# Designing an antibody Fv against an ArsR family regulator

The target is an ArsR family transcriptional regulator from Opitutaceae, possibly just one domain of it.

Target sequence: MSPAVLRTTILAELAGAPHGTLTQEGLLTCVCQRLPGTTLADLRQELSWLRDRRLADYVPAPLDDDARTWTITTTGRAALKQ

Starting Fv: VH: EVQLVQSGAEVKKPGASVKVSCKASGYTLTDSDTYWVRQAPGQGLEWIGEILLYIDLINFNEKFKSRATLTVDTSTSTAYLELSSLRSEDTAVYYCARDGTDTYWGQGTLVTVSS VL: DIQMTQSPSSLSASVGDRVTITCKASQNINILLAWFQQKPGKAPKGLIRSASQPISGVPSRFSGSGSGTDFTLTISSLQPEDFATYYCQQDLEELLTFGQGTKVEIK

The predicted pose of the binder on its target:
């Protein structure tokens, strides 16, 4: 599975969610429905890539990094439309 | 040590074009979202648009879409904003900014449009 | 377009004061709000992203809070270098917009 397909799928799931937002666990669940076999490690890697480029962002979870809540940004929405 | 160094001040007549440069160092320009903002004298900040070349993304504030062009020269690590059909209300300081995990700004370029 | 309204437009304060600036969005923007500081003749500097996340190197006296439509920047103990104009920015839709700014002045 290419990183680009996973990145697009992550952004699409966020964009379709209420307020553009999903918990990281909820995001993994949604992505796995479209891309079976996606691991948490795959998701973490591509979420980091998206955040570094401001396509998505998160609210920190101080006791558990995997409890983060992810939100699509303006730039992320623009990327989907191209 | 991320730095964004912009070109010098410009004076233009109405109807002309201006091209502002933004030389980046300390990061890979094509992998970061670069956005452009302007600030008219005594006023607030106005977003112009953004470019992220890695995914071929160029996105504009609709207000500027017909007159603005954003480009990147990878060989010189320089981003450019070109604004055409200049009007007196385009007089402003123009900033480039690198957006990502952290945000860094160029020093600004004053463009003055007067007849 | 999402409009961002800051309050107050300006304020006067002394060194050591606790300063609170608010930013109100015309629509729910979740947590996609950033705060910037700008000193006269200088470029803006990022302070807070995602409503409450400090930018690296920003002093701990700066904090942000809020979600939805109402957001706050707090400076817990104002320092001489903190006299500046502060802007909020939303990042939810395809168009980024800034608040009109809040000028923090001495005395």
């Amino acid at each position: 599975m290419s990183p680009a397909v996973l990145r697009t799928t992550i952004l699409a799931e966020l964009a379709g969610a209420p307020h553009g937002t999903l918990t990281q666990e909820g995001l993994l669940t949604c992505v796995c429905q479209r891309l079976p076999g996606t691991t948490l490690a795959d998701l973490r890697q591509e979420l980091s890539w998206l955040r570094d480029r401001r396509l998505a962002d998160y609210v920190p979870a101080p006791l558990d990094d995997d409890a983060r809540t992810w939100t699509i940004t303006t730039t992320g929405r623009a990327a989907l439309k191209q | 040590e991320v730095q964004l160094v912009q070109s010098g001040a410009e004076v233009k007549k109405p109807g002309a074009s201006v091209k502002v440069s933004c030389k980046a160092s300390g990061y890979t320009l094509t992998d970061s979202d670069t956005y452009w903002v302007r600030q008219a004298p005594g006023q607030g900040l106005e977003w112009i648009g953004e470019i992220l070349l890695y995914i071929d993304l160029i996105n504009f504030n609709e207000k500027f879409k017909s007159r603005a062009t954003l480009t990147v020269d990878t060989s010189t690590s320089t981003a450019y904003l070109e604004l055409s059909s200049l009007r007196s209300e385009d007089t402003a300081v123009y900033y480039c900014a690198r957006d990502g995990t952290d945000t860094y700004w160029g020093q600004g370029t004053l463009v003055t449009v007067s007849s | 377009d999402i409009q961002m309204t800051q309050s107050p437009s300006s304020l006067s304060a002394s060194v050591g004061d606790r300063v609170t600036i608010t930013c109100k969005a015309s629509q729910n923007i979740n947590i996609l709000l950033a705060w910037f500081q700008q000193k006269p003749g200088k470029a803006p500097k990022g302070l807070i992203r995602s409503a409450s996340q400090p930018i690296s190197g920003v002093p701990s006296r700066f904090s942000g809070s809020g979600s939805g439509t109402d957001f706050t920047l707090t400076i817990s103990s104002l320092q001489p270098e903190d006299f500046a104009t502060y802007y909020c920015q939303q990042d939810l839709e395809e168009l980024l917009t800034f608040g009109q700014g809040t000028k923090v002045e001495i005395k």

The site spans helical residues around W49–R53 and T74–A79, strand residues including D57–V59 and T71, and loop residues such as H19, R54 and T73. Numbering is sequential along each chain. Binder residues always carry VH or VL, and unprefixed ones belong to the target. All structures and binding effects here are computed predictions, not experimental findings.

## Around the binding loops

Step 1. If we introduce VH L57V/VL L32T, the model predicts looser binding. Both changes shorten a leucine, in CDR-H2 and CDR-L1 respectively. Neither the starting Fv nor this variant docks reliably, so contacts cannot explain the loss. The start remains the current lead.

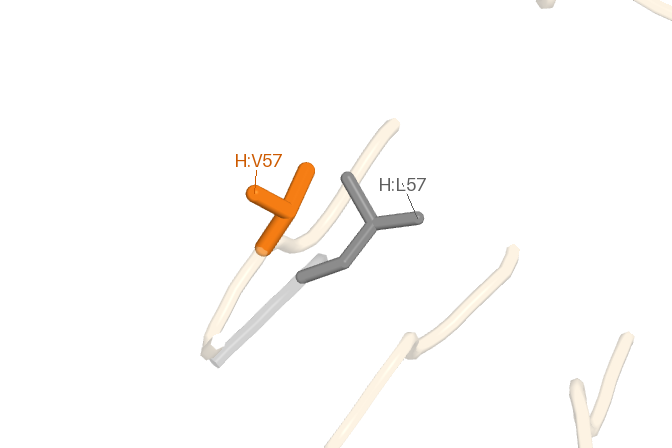
VH L57V, with the old binder overlaid on the new pose and no target residue near enough to draw (in close-ups, old side chains are gray, new ones orange and target residues blue). The close-ups each come from a single predicted structure, whose polar contacts are dashed; the text goes by what most predictions agree on, which may be fewer bonds.

Step 2. VH D31L/VL L96F is predicted to bind about as well as the current lead. CDR-H1 loses a charge and CDR-L3 gains a ring, but placement stays uncertain and neither is kept.

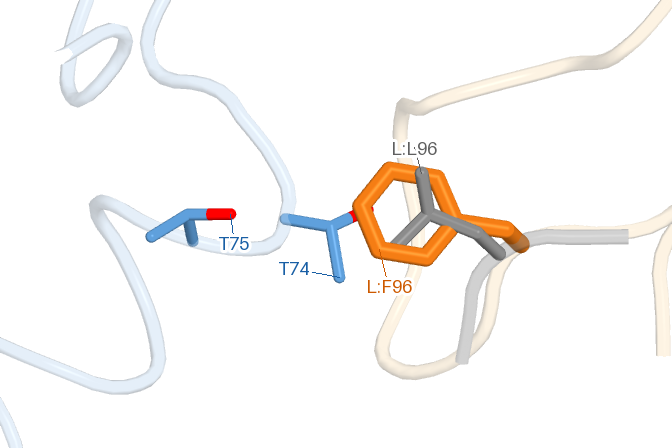
VL L96F with target T74 and T75.

Step 3. Relative to the current lead, VL L96G weakens the predicted interaction and is dropped. Glycine removes the side chain and may loosen CDR-L3, though there is no trustworthy pose to check.

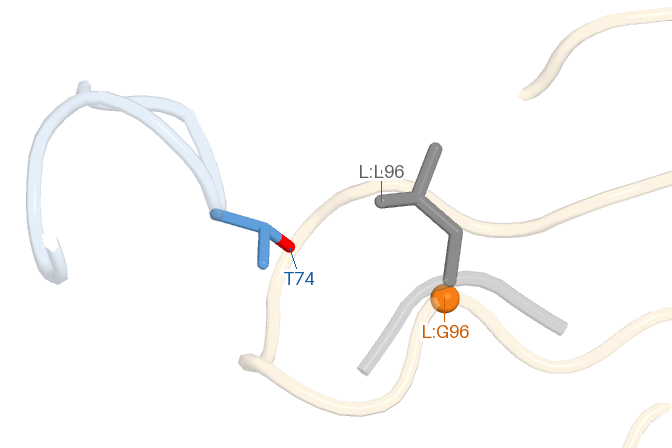
VL L96G with target T74.

Step 4. VH G100S/VL D91K comes out as affinity-reducing in the model. It restricts the CDR-H3 backbone and reverses a CDR-L3 charge. With docking unresolved, either could be responsible, and both are discarded.

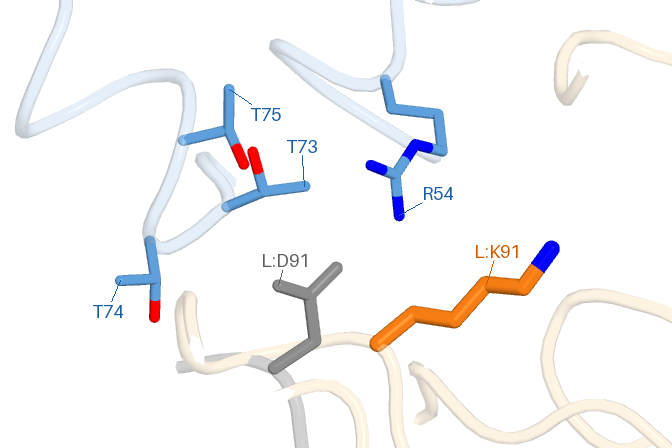
VL D91K with target R54, T73, T74 and T75.

Step 5. With VL L92P, we can expect looser binding. Proline constrains CDR-L3 and removes a backbone NH, a plausible cost that the uncertain pose cannot confirm. Leucine stays.

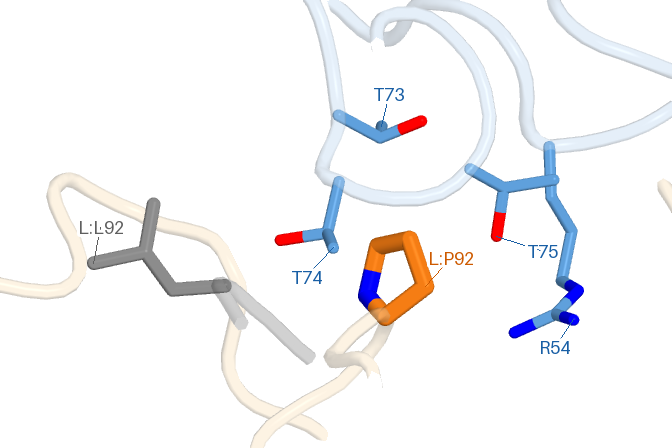
VL L92P, with the old binder overlaid on the new pose, beside target R54, T73, T74 and T75.

Step 6. As a variant of the current lead, VL E94L is a weaker predicted binder and is set aside. A CDR-L3 carboxylate becomes hydrophobic, again without dependable contacts to interpret.

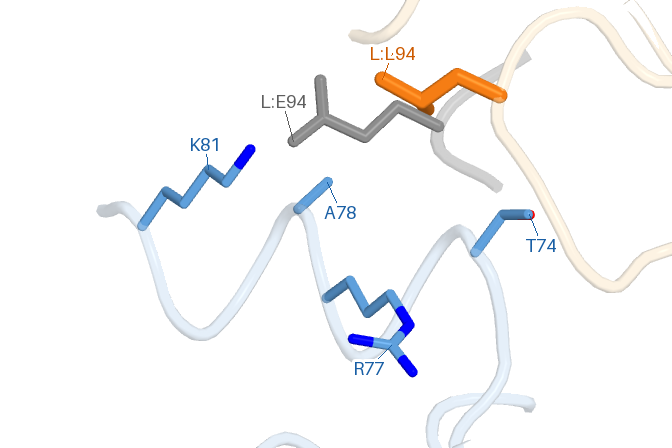
VL E94L with target T74, R77, A78 and K81.

## The strands and the W49–R54 stretch

Step 7. VH D99I/VL I31F makes the predicted interaction stronger. The Fv now docks in a credible pose. VH I99 in CDR-H3 rests against R54, while VL F31 in CDR-L1 lies across Y58, V59, T69 and T71.

A broad ring suits a strand surface of aromatic and branched side chains, and isoleucine can cover arginine's hydrocarbon stem. Both look useful, but neither is tested alone. The pair becomes the current lead.

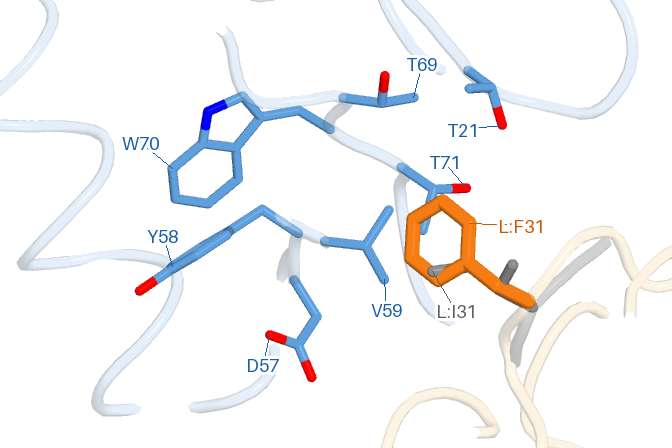
VL I31F with target T21, D57, Y58, V59, T69, W70 and T71.

Step 8. The model rates VH Y54F as affinity-neutral. Either ring at this CDR-H2 position packs against W49, which suggests the hydroxyl adds little. Tyrosine is retained.

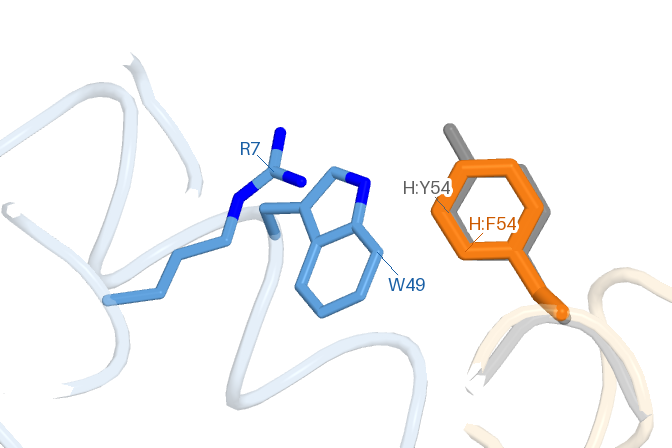
VH Y54F with target R7 and W49.

Step 9. If we introduce VH D31E, predicted binding holds steady. Aspartate only grazes R53, whereas glutamate hydrogen-bonds to it through its own backbone. The longer acid forms no salt bridge, and the change is not adopted here.

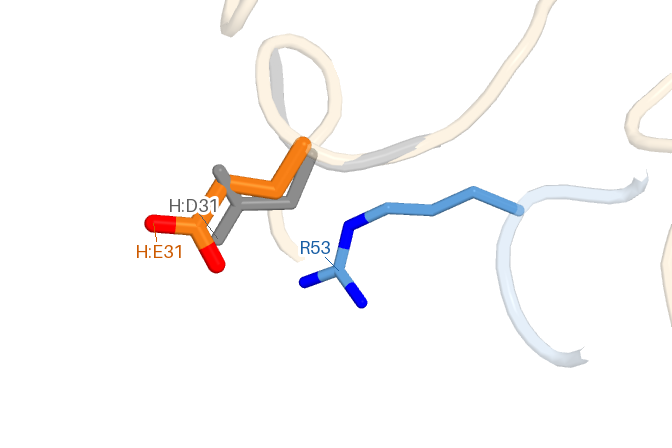
VH D31E with target R53.

Step 10. VH T101S is predicted to be as effective a binder as the current lead. This CDR-H3 threonine brushes R51 and D52, and serine brushes only R51. The methyl group seems to matter little, and the lead is unchanged.

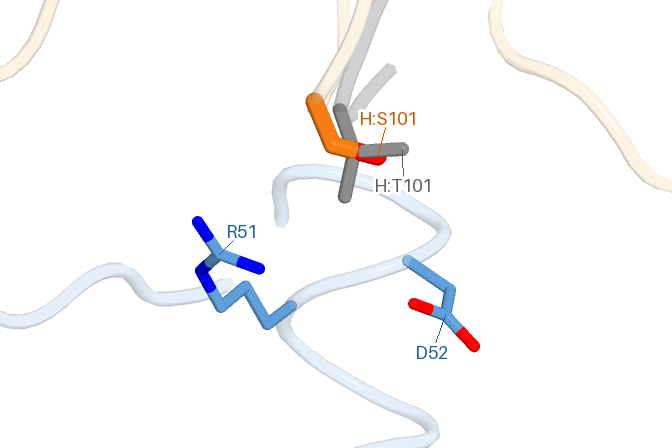
VH T101S with target R51 and D52.

## Where CDR-H2 and CDR-L3 meet the target

Step 11. Relative to the current lead, VH L52G/VH Y54N/VL L92P makes the predicted interaction far weaker. Beforehand, VH L52 lightly touches R53 and L55, VH Y54 packs on W49, and the VL L92 backbone hydrogen-bonds to T74 and R77. Afterwards, no reliable pose remains.

Stripping hydrophobic bulk from CDR-H2 while constraining CDR-L3 probably disturbs both patches. The proline is also unfavorable alone in step 5, but its share here is unknown. All three are rejected.

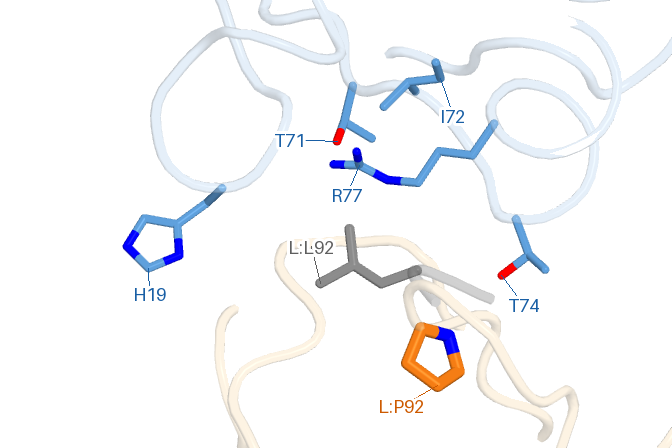
VL L92P with target H19, T71, I72, T74 and R77.

Step 12. VL D91H/VL E94L is affinity-neutral by prediction. VL D91 gives up a salt bridge with R54 and several hydrogen bonds with T74. The histidine instead hydrogen-bonds to R54 and T75 and packs on R54 and T73. VL E94 loses its salt bridge with K81, and the leucine packs on T74 and bonds to it through the backbone.

The heavy chain shifts too, gaining a VH R98 salt bridge and a VH T101 backbone hydrogen bond to D52, plus VH Y54 packing on R53, while losing contacts with T75, A78 and Q82. Gains and losses apparently cancel, and the pair is not kept.

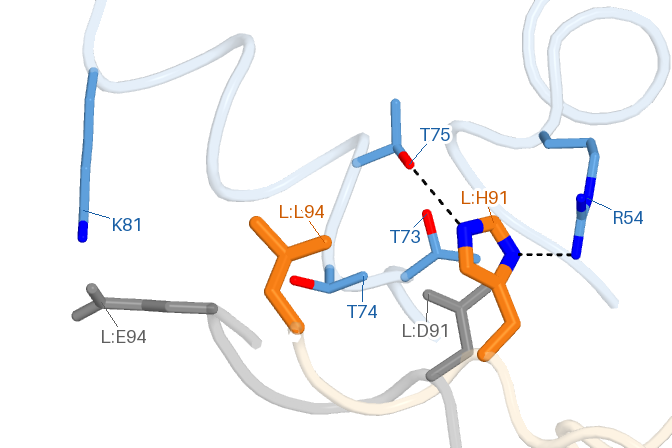
VL D91H/VL E94L with target R54, T73, T74, T75 and K81.

Step 13. With VH D31E/VH L52W/VL L92Y, we can expect tighter binding. VH E31 repeats its backbone bond to R53. Where VH L52 hardly reaches R53 and L55, tryptophan packs against both and against W49. In place of the VL L92 backbone bonds to T74 and R77, tyrosine packs on H19 and T71 and hydrogen-bonds to the H19 backbone.

Nearby, VL N30 gains a hydrogen bond to T71, VL D91 packs on T73, and VH T101 pairs backbones with D52. Lost are the contacts of VH Y54 with W49, VH I55 with Q82 and VL N28 with H19.

Since VH D31E is neutral alone, the larger rings are the likelier source of the gain, though their shares cannot be separated. All three enter the current lead.

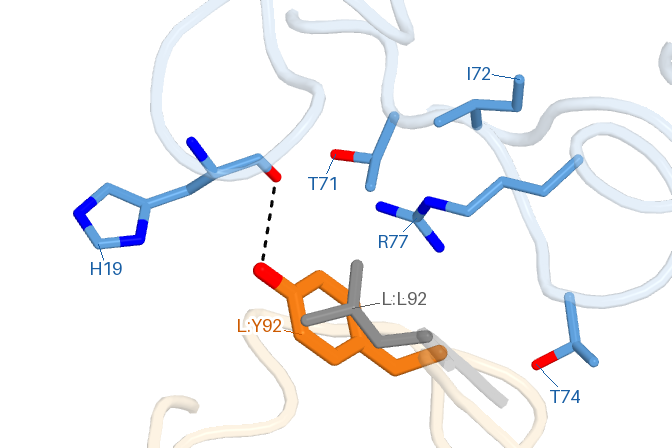
VL L92Y with target H19, T71, I72, T74 and R77.

## Around D52 and R53

Step 14. As a variant of the current lead, VH D56N/VH T101Y is a weaker predicted binder. VH residue 56, in CDR-H2, only skims Q82 either way. VH Y101 keeps the backbone pairing with D52 and adds packing on R51, but loses threonine's side-chain hydrogen bond to D52.

With serine tolerated earlier, this position may prefer a small hydroxyl side chain, although the lost charge at VH 56 could also matter. Neither change is kept.

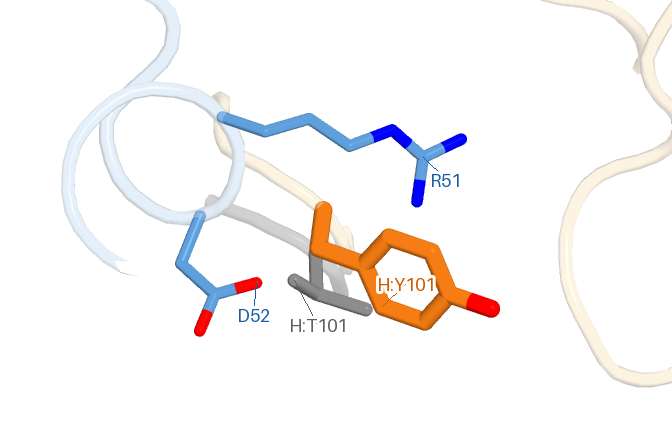
VH T101Y with target R51 and D52.

Step 15. Relative to the current lead, VH S32Y strengthens the predicted interaction. The CDR-H1 serine makes no consistent target contact, but tyrosine hydrogen-bonds to D52 and R53 and packs on R53.

Tyrosine plausibly supplies the reach that serine lacks, with a ring to lay against arginine and a hydroxyl for polar partners. That seems to outweigh losing VH E50 packing on T75 and the VH T101 backbone pairing with D52. The change is carried forward.

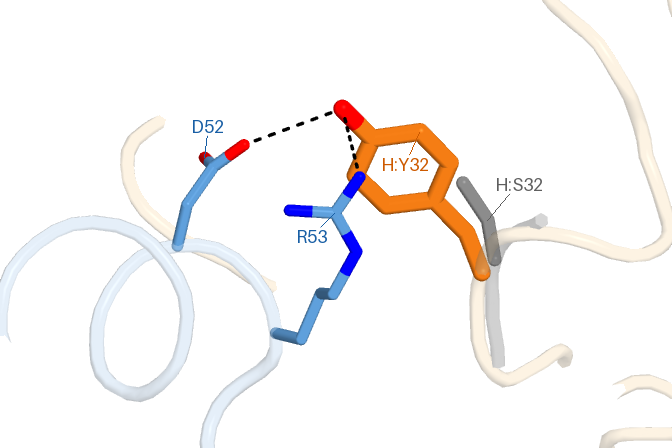
VH S32Y with target D52 and R53.

Step 16. The model classes VH R98K as affinity-enhancing. Arginine, at the base of CDR-H3, just touches D52, and lysine has no lasting target contact, so direct contacts do not explain the gain.

The effect may be indirect. VH T101 regains its backbone pairing with D52 and VL N30 packs on T71, while VL R49 loses its hydrogen bond and packing with R51, and VL L96 leaves T74. Lysine is kept.

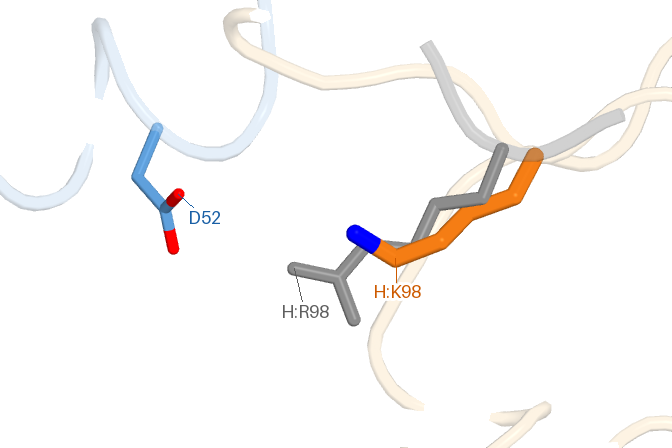
VH R98K with target D52.

## What the target asks of a binder

The best design combines VH D31E/S32Y/L52W/R98K/D99I with VL I31F/L92Y. It has a confidently modelled interface and is predicted to bind far better than the start.

Final Fv: VH: EVQLVQSGAEVKKPGASVKVSCKASGYTLTEYDTYWVRQAPGQGLEWIGEIWLYIDLINFNEKFKSRATLTVDTSTSTAYLELSSLRSEDTAVYYCAKIGTDTYWGQGTLVTVSS VL: DIQMTQSPSSLSASVGDRVTITCKASQNINFLLAWFQQKPGKAPKGLIRSASQPISGVPSRFSGSGSGTDFTLTISSLQPEDFATYYCQQDYEELLTFGQGTKVEIK

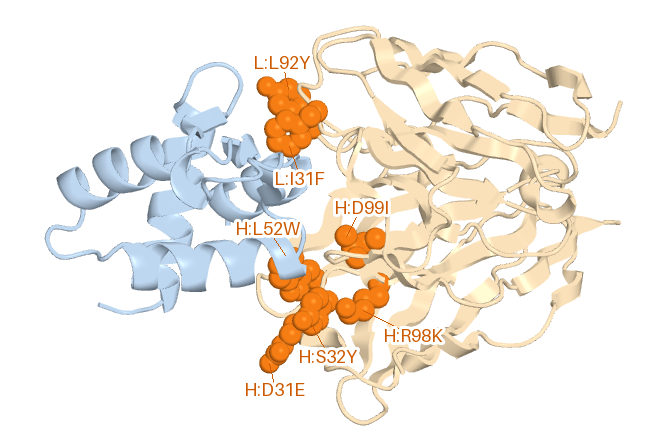
The whole final complex, with the target pale blue, the binder pale orange and side chains that differ from the start as orange spheres.

The predictions favor aromatics on both chains. VL F31 covers D57–V59, T69 and T71, and VL Y92 packs on H19 and T71 while its backbone bonds to T74 and R77. VH W52 meets R53, L55 and T75, and VH Y32 packs on R53 and hydrogen-bonds to D52. Of these four, only VH S32Y is tested alone. Aliphatic side chains fill in, with VH I99 on R54 and VH I55 and VH L57 on A79 and A78.

Polar partners complete the modelled interface: VL D91 forms a salt bridge with R54, VL S50 bonds to R54 and D57, and VL N30 to H19, T21 and T71. VL R49 pairs with D57, though it sits near the like charges of R51 and R54. In CDR-H3, the predictions favor lysine over arginine at VH 98 and tolerate threonine or serine at VH 101.

They argue against proline at VL 92 and glycine at VL 96. More tentatively, since these changes come in combinations, they discourage shrinking VH 52 and VH 54, a bulky ring at VH 101, and lysine at VL 91, which faces R54.